# Fitting a minibinder to an acidic helix of a GIY-YIG protein

A leucine sits among glutamates and aspartates on one helix of our target, a GIY-YIG domain-containing protein from Clostridiaceae. With a neighbouring leucine and isoleucine, it forms a hydrophobic patch in a negatively charged surface. All structures and binding outcomes below come from computation, and none is measured.

Target sequence: MDKKLSRKEMIAQYKEAKLDMGVYRIKNVKTGKYLLGSTTDIKNIYNKFEFGAQTSTPGVFPRKLAADITEYGFDNFSIEVLELLDVKPEMTKSEIDEELKLLEDIWRDKLGKGNEY

Starting binder, 71 residues: NMTKEEAKEEALEILKPMIEFYKNEIKEVEKKIEKAKKEGEKSRELEAELNALKGIKFPLKKMYKLLERMD

Computed backbone of the complex, before any changes:
Amino acid sequence: MDKKLSRKEMIAQYKEAKLDMGVYRIKNVKTGKYLLGSTTDIKNIYNKFEFGAQTSTPGVFPRKLAADITEYGFDNFSIEVLELLDVKPEMTKSEIDEELKLLEDIWRDKLGKGNEY
Amino acid sequence: NMTKEEAKEEALEILKPMIEFYKNEIKEVEKKIEKAKKEGEKSRELEAELNALKGIKFPLKKMYKLLERMD
């Protein structure tokens, strides 16, 4: 057995990581400007970014961010997961959306508004 | 003499019932909206009330969460 983790163990580790939902930002590493957001699907944010980079399509992102991606290139942007939502089994969709907005607002205050796109 | 931890816990105990009150008020308005939908009706007054209640609850929950993170 040459592999450290079985396929089952890798799937379990992926699920246990709880990377499903949270607050993130897409940051221009040259300027420090960023797009702050929250999502129920963090993997989708990474997939969208990778798709945009592979196809040279910055227009998949909002106008202000897309303009800077066009100027600086995808290689000068990073995705940061700032906080994962602790999802409880009893939470409804409405409660999840509320908690995500709450966490995003807390992070917006913490980061300040000077560099937000 | 009140410690910082005691003051924090006391503030959280004040916020809890306020948050619970608006949570319950929102739930009751949501029930009325759902009933109206089943009868084919839409109420601007109920939607406005819902938004107002959410606008009160949100900052209370934010204060609660910020207090929890203070250390």
């Amino acid at each position: 057995m040459d592999k450290k983790l079985s396929r089952k163990e890798m799937i379990a580790q992926y699920k246990e990581a709880k990377l499903d939902m949270g607050v993130y930002r897409i940051k221009n590493v040259k300027t420090g400007k960023y797009l702050l957001g929250s999502t129920t699907d963090i993997k989708n944010i990474y997939n969208k970014f990778e798709f945009g980079a592979q196809t040279s399509t910055p227009g998949v992102f909002p106008r202000k961010l897309a303009a800077d991606i066009t100027e600086y290139g995808f290689d000068n942007f990073s995705i940061e997961v700032l906080e994962l939502l602790d999802v409880k089994p009893e939470m409804t969709k409405s409660e999840i959306d509320e908690e995500l907005k709450l966490l995003e607002d807390i992070w917006r205050d913490k980061l300040g508004k000077g560099n937000e796109y | 003499n009140m410690t910082k931890e005691e003051a924090k816990e006391e503030a959280l105990e004040i916020l809890k019932p306020m948050i619970e009150f608006y949570k319950n008020e929102i739930k009751e308005v949501e029930k009325k909206i759902e009933k109206a939908k089943k009868e084919g009706e839409k109420s601007r007054e109920l939607e406005a009330e819902l938004n107002a209640l959410k606008g009160i609850k949100f900052p209370l929950k934010k204060m609660y969460k910020l207090l929890e993170r203070m250390d």

The central leucine is the target's Leu102, and Leu103 and Ile106 complete the patch. The target's Glu95, Glu98, Glu99, Asp105 and Asp109 lie along the same helix, while Glu83 sits on a strand. The starting binder meets this surface with its second helix.

Each variant is built on the template, the best design so far, and compared with it. Mutations are always in the binder.

## Lys57 to His and Leu66 to Phe

Changing Lys57 to His and Leu66 to Phe, both on the second helix, puts this variant far behind in the prediction. In the template, Lys57 forms a salt bridge with the target's Glu98, and Leu66 rests against the target's Ile106. Histidine is shorter than lysine and mostly neutral, while phenylalanine needs more room than leucine. Either could be responsible, and the model cannot place the variant reliably enough to say more.

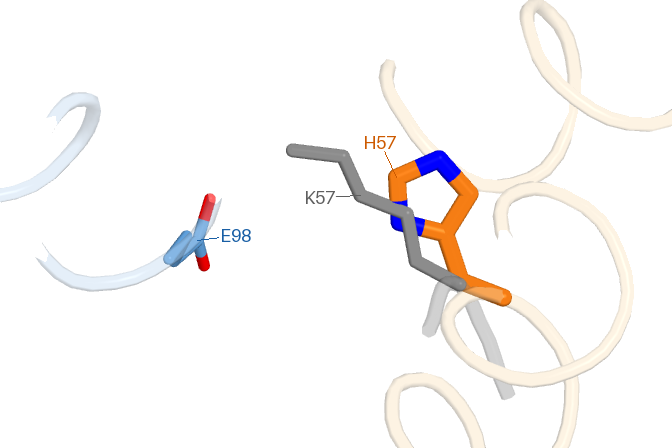
Lys57 to His beside Glu98, with the old side chain in gray, the new one in orange and target residues in blue. Throughout, dashed lines are the polar contacts of just the one model drawn; the description keeps to bonds found in a majority of the models.

## Phe58 to Tyr and Leu66 to Ala

Phe58 to Tyr, paired with Leu66 to Ala, is predicted to impair binding. Phe58, on the second helix, lies against the target's Lys101, Leu102 and Asp105. Tyrosine keeps Leu102 and hydrogen-bonds to Asp105 but leaves Lys101, while Ala66 only grazes Ile106. The binder's Arg69 moves against Ile106, and its Lys62 loses a salt bridge to Asp105. The new contacts apparently fail to repay those lost.

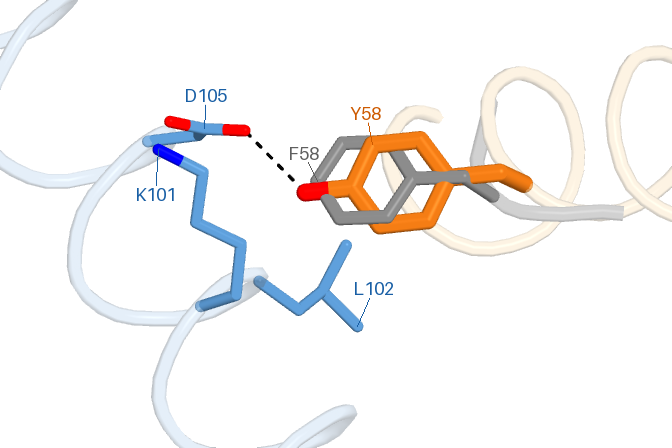
Phe58 to Tyr, with the target's Lys101, Leu102 and Asp105.

## Arg69 to Leu

With Arg69 to Leu alone, the design comes out behind in the prediction. Arg69, near the end of the second helix, forms a salt bridge with the target's Glu83. Leucine is shorter, uncharged and finds no lasting contact, so the missing bridge is a likely cause.

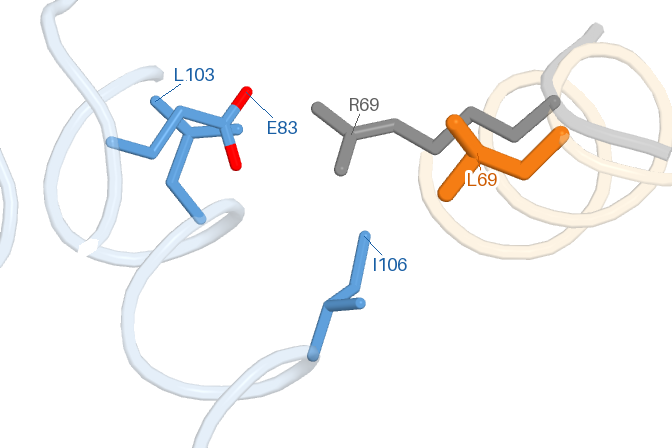
Arg69 to Leu, with the target's Glu83, Leu103 and Ile106.

## Arg69 to Lys

Arg69 to Lys is also predicted to impair binding. Lysine keeps the salt bridge to Glu83, so the contacts do not explain the loss. Perhaps arginine's longer reach and broad guanidinium group hold the carboxylate better than either lysine or leucine can.

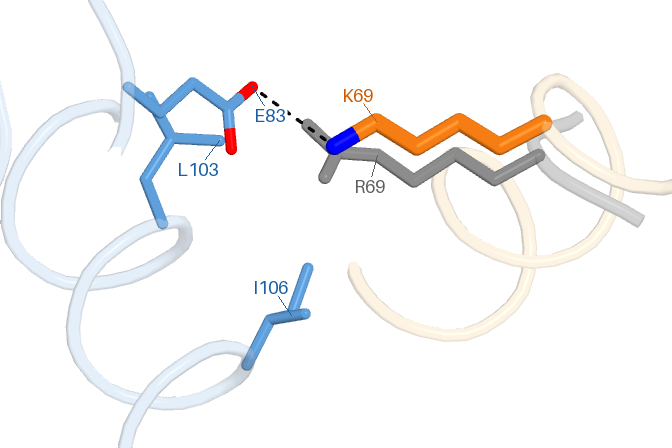
Arg69 to Lys, with the target's Glu83, Leu103 and Ile106.

## Phe58 to Tyr and Arg69 to Asp

The variant combining Phe58 to Tyr with Arg69 to Asp comes out behind in the prediction. Its position on the target is uncertain, so we must reason from the template. Aspartate would replace the partner of Glu83 with a like charge, and tyrosine would add a hydroxyl near Asp105. The charge reversal is a plausible liability, though the effects cannot be separated.

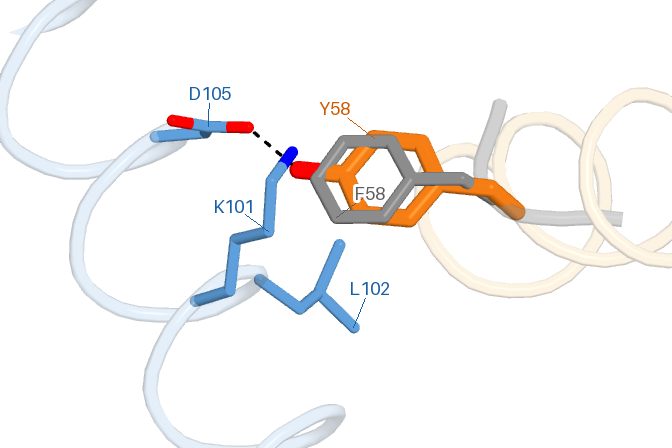
Phe58 to Tyr, shown with Lys101, Leu102 and Asp105 of the target.

## Lys57 to Met and Leu66 to Ala

Together, Lys57 to Met and Leu66 to Ala are predicted to impair binding severely. No dependable bound structure emerges. Methionine has much of lysine's length but cannot form its salt bridge to Glu98, and alanine offers less surface to Ile106 than leucine does. Either loss, or both, may matter.

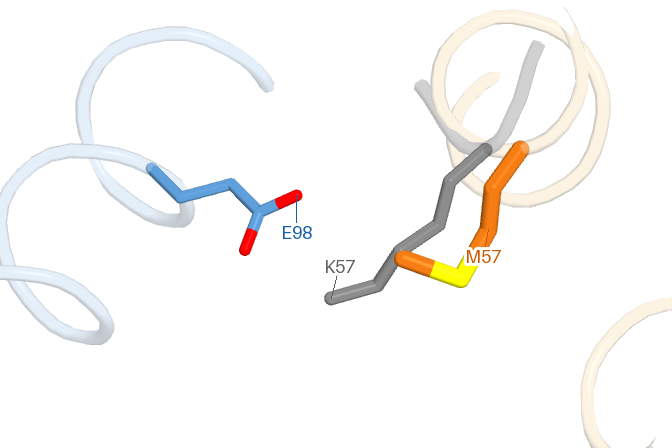
Lys57 to Met, with the target's Glu98.

## Lys62 to Val

The single mutation Lys62 to Val leaves the design far behind in the prediction. Lys62, on the second helix, does double duty: its hydrocarbon stem lies on the target's Leu102 and Ile106, and its charged tip pairs with Asp105 and Asp109. The variant has no convincing placement. Valine is probably too short to span this surface, and its branching is unfavorable in a helix.

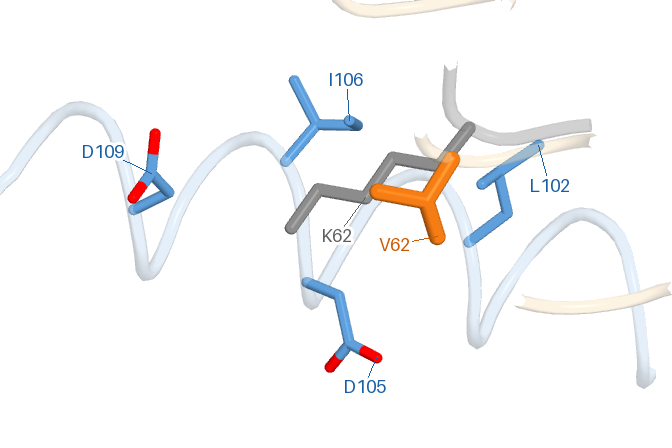
Lys62 to Val, with the target's Leu102, Asp105, Ile106 and Asp109.

## Phe58 to His and Lys61 to Ala

Phe58 to His, made with Lys61 to Ala, comes out ahead in the prediction. Histidine retains the ring's contacts with Lys101, Leu102 and Asp105 and adds a hydrogen bond to Asp105, which suits a spot where hydrophobic and acidic surfaces meet. Lys61, a helical turn along, had salt bridges to Glu98 and Glu99, whereas alanine merely brushes Leu102.

Other binder residues adjust. Lys54 settles against Glu98, and Lys65 loses its bridge to Glu99. Glu30, on the first helix, hydrogen-bonds to the target's Ser94 but comes close to the like-charged Glu98. Neither mutation can take sole credit, and both enter the template.

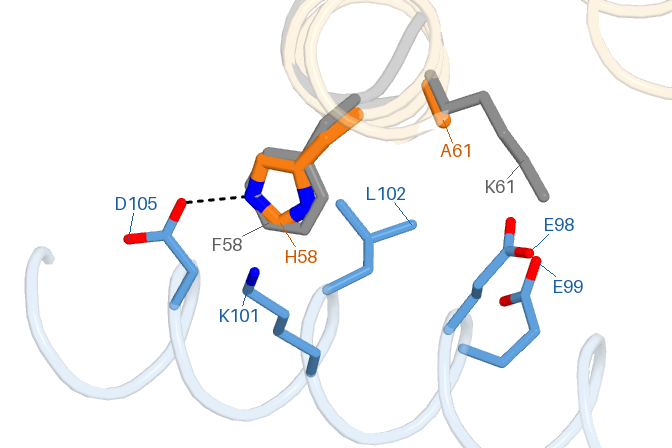
Phe58 to His and Lys61 to Ala, with the target's Glu98, Glu99, Lys101, Leu102 and Asp105.

## Glu30 to Ser and Lys62 to Glu

A large loss of binding is predicted for Glu30 to Ser with Lys62 to Glu. The model settles on no clear complex. Serine would remove the like charge near Glu98, though it might not reach Ser94. Glutamate at position 62 would face Asp105 and Asp109, turning attraction into repulsion, which makes it the likelier culprit.

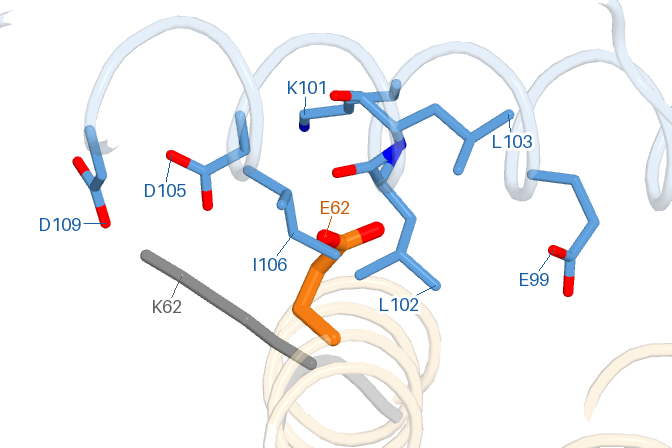
Lys62 to Glu, with the variant overlaid on the template's pose, beside the target's Glu99, Lys101, Leu102, Leu103, Asp105, Ile106 and Asp109.

## His58 to Tyr and Arg69 to Asp

Mutating His58 to Tyr and Arg69 to Asp sends the design far behind in the prediction. Tyrosine reproduces histidine's contacts, including the hydrogen bond to Asp105, but Asp69 loses Glu83 and finds no other partner. Packing also thins between the binder's Lys54 and Glu98, its Lys62 and Asp105, and its Lys65 and Leu102. The lost bridge and the larger ring may both contribute.

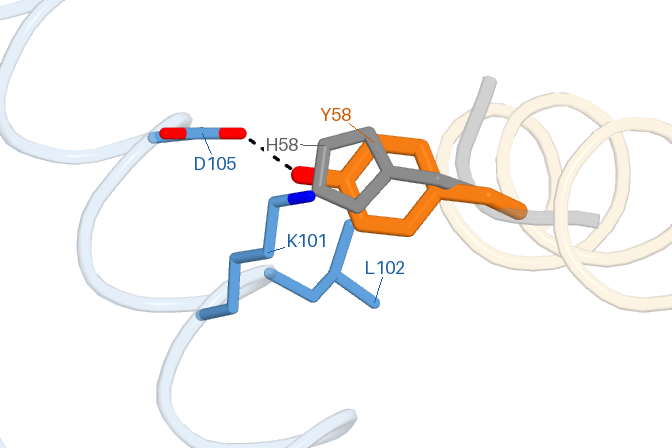
His58 to Tyr, with the target's Lys101, Leu102 and Asp105.

## Glu30 to Lys and Arg69 to Leu

Glu30 to Lys with Arg69 to Leu is predicted to impair binding sharply. Lysine might be expected to suit nearby Glu98, but it could disturb the hydrogen bond to Ser94, and leucine cannot bridge to Glu83. Arg69 to Leu was already unfavorable alone. Without a trustworthy bound structure, the part played by Lys30 stays unclear.

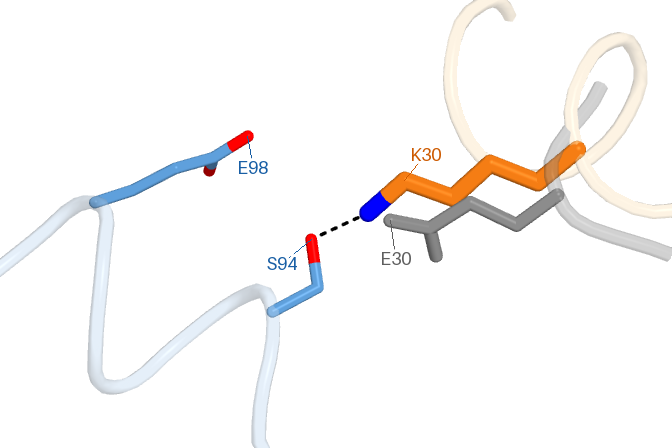
Glu30 to Lys, with the target's Ser94 and Glu98.

## Lys27 to Arg and Lys65 to Arg

Lys27 to Arg and Lys65 to Arg are jointly predicted to improve binding. On the first helix, Arg27 keeps lysine's salt bridge to the target's Glu95 and adds a hydrogen bond to the backbone of Glu90, in a target loop. On the second, Lys65 lay across Leu102, Leu103 and Ile106, whereas Arg65 keeps only Ile106 of these and bridges to Glu99. The binder's Lys54 also gains a salt bridge to Glu98.

Arginine's reach and multiple hydrogen-bond donors plausibly suit this acidic surface, although we cannot apportion the gain. Both mutations are carried forward.

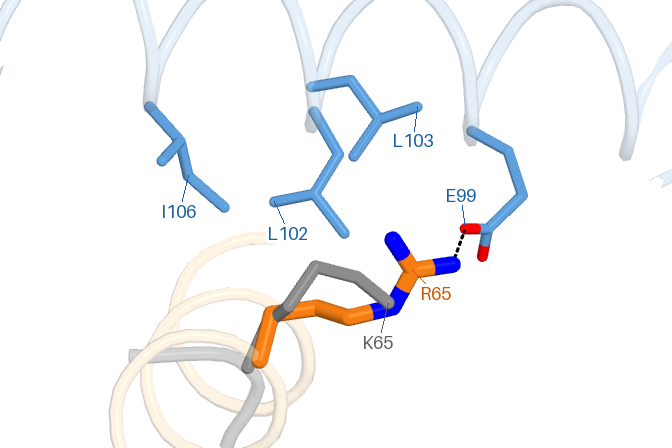
Lys65 to Arg, with the target's Glu99, Leu102, Leu103 and Ile106.

## Met2 to Leu and Lys62 to Phe

Met2 to Leu with Lys62 to Phe comes out about level in the prediction. Position 2, in a loop at the binder's start, has no regular target contact with either residue. Phe62 gives up the salt bridges to Asp105 and Asp109 but lies against both, as well as Leu102 and Ile106. The binder's Ala61 and Arg65 gain contact with Leu102, and its Arg69 with Ile106, while Lys54 loses its bridge to Glu98 and Leu66 leaves Ile106. Gains and losses seem to cancel, and the template stands.

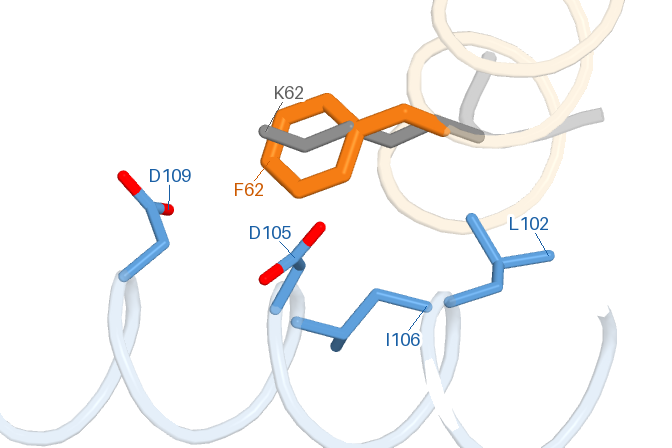
Lys62 to Phe, with the target's Leu102, Asp105, Ile106 and Asp109.

## Lys62 to Phe

On its own, Lys62 to Phe leaves predicted binding essentially unchanged. The ring covers the same target residues, and Ala61, Arg65 and Arg69 gain the same contacts. Broader packing evidently can stand in for lysine's charge, so the trouble with valine was probably its size or shape. The template keeps Lys62.

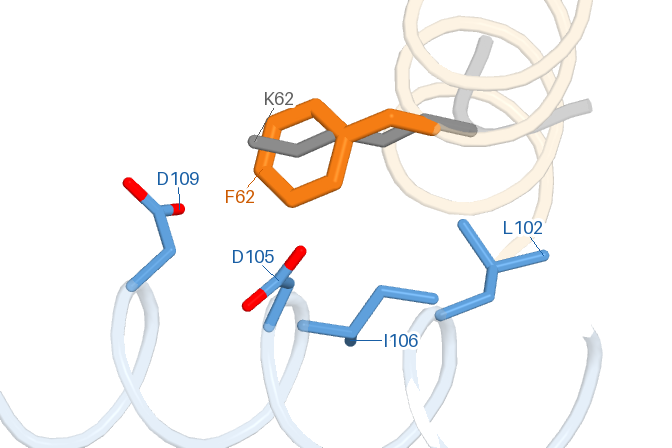
Lys62 to Phe as a single mutation, beside the target's Leu102, Asp105, Ile106 and Asp109.

## Lys57 to Arg

Lys57 to Arg comes out ahead in the prediction. The salt bridge from this position moves from Glu98 to Glu99, and the binder's Glu30 no longer sits close to Glu98. Since Lys54 already pairs with Glu98, the shift may spread positive charge more usefully while easing a repulsion. Arg57 joins the template.

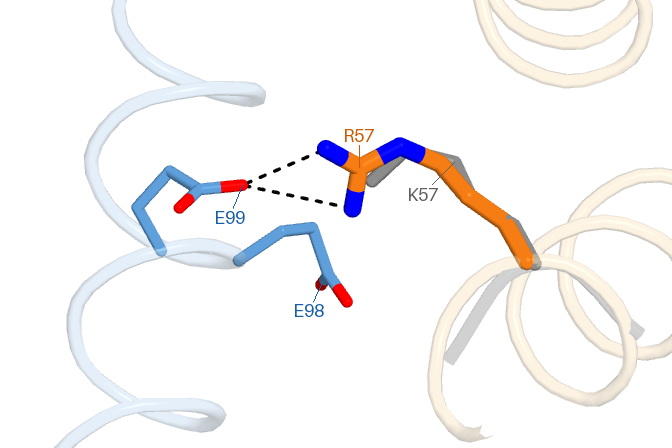
Lys57 to Arg, with the target's Glu98 and Glu99.

## Arg27 to Met and His58 to Tyr

Arg27 to Met alongside His58 to Tyr is predicted to impair binding greatly. Methionine loses the salt bridge to Glu95 and the hydrogen bond to the Glu90 backbone, retaining only faint contact with Glu95. Tyrosine keeps histidine's interactions and adds Lys101, while the binder's Lys62 stops packing against Asp105. The contacts point mainly to position 27, but tyrosine is never tested alone and may share the blame.

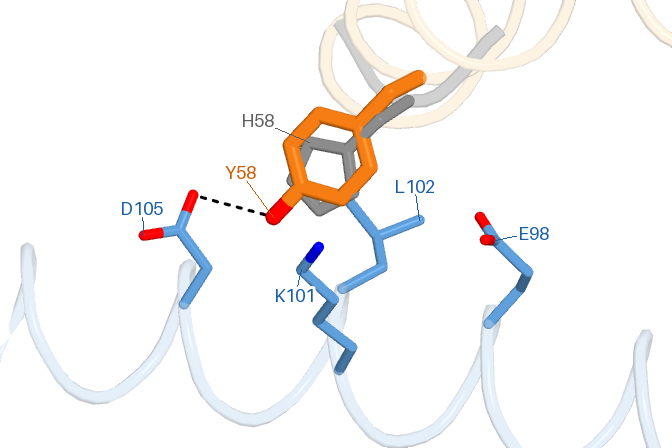
His58 to Tyr, with the target's Glu98, Lys101, Leu102 and Asp105.

## The resulting design

The best design overall carries Lys27 to Arg, Lys57 to Arg, Phe58 to His, Lys61 to Ala and Lys65 to Arg. It comes out far ahead of the starting binder in the prediction, and its interface is modelled with confidence.

Final sequence: NMTKEEAKEEALEILKPMIEFYKNEIREVEKKIEKAKKEGEKSRELEAELNALKGIRHPLAKMYRLLERMD

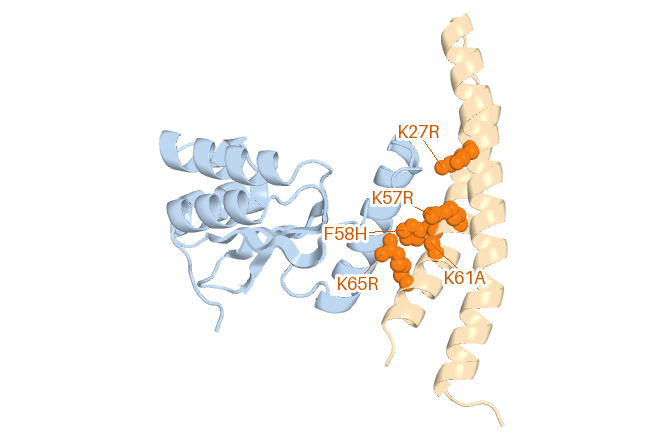
The whole final complex, with the target in pale blue, the binder in pale orange and the side chains that differ from the start as orange spheres.

## What this target wants from a binder

The predictions favor long, positive side chains along the target's acidic residues. Arg27 pairs with Glu95 and reaches the Glu90 backbone, Lys54 pairs with Glu98, Arg57 and Arg65 with Glu99, and Arg69 with Glu83. Single mutations support arginine over lysine at positions 57 and 69, while the evidence for 27 and 65 is joint. On the first helix, Lys23 also rests against Glu95, and Glu30 hydrogen-bonds to Ser94.

Around Leu102 and Ile106, the predictions favor side chains that cover the patch and also meet its acidic rim. Histidine at 58 touches Leu102 and hydrogen-bonds to Asp105, and it arrives together with a small alanine at 61. Position 62 appears to need reach or bulk, with lysine and phenylalanine faring about equally.

The clearest things to avoid are valine at 62 and the loss of arginine at 69. Acidic residues at 62 or 69, uncharged residues at 27 or 57, tyrosine at 58, and replacements of Glu30 or Leu66 all appear only in paired mutations predicted to impair binding, so they deserve caution although their individual costs are unknown.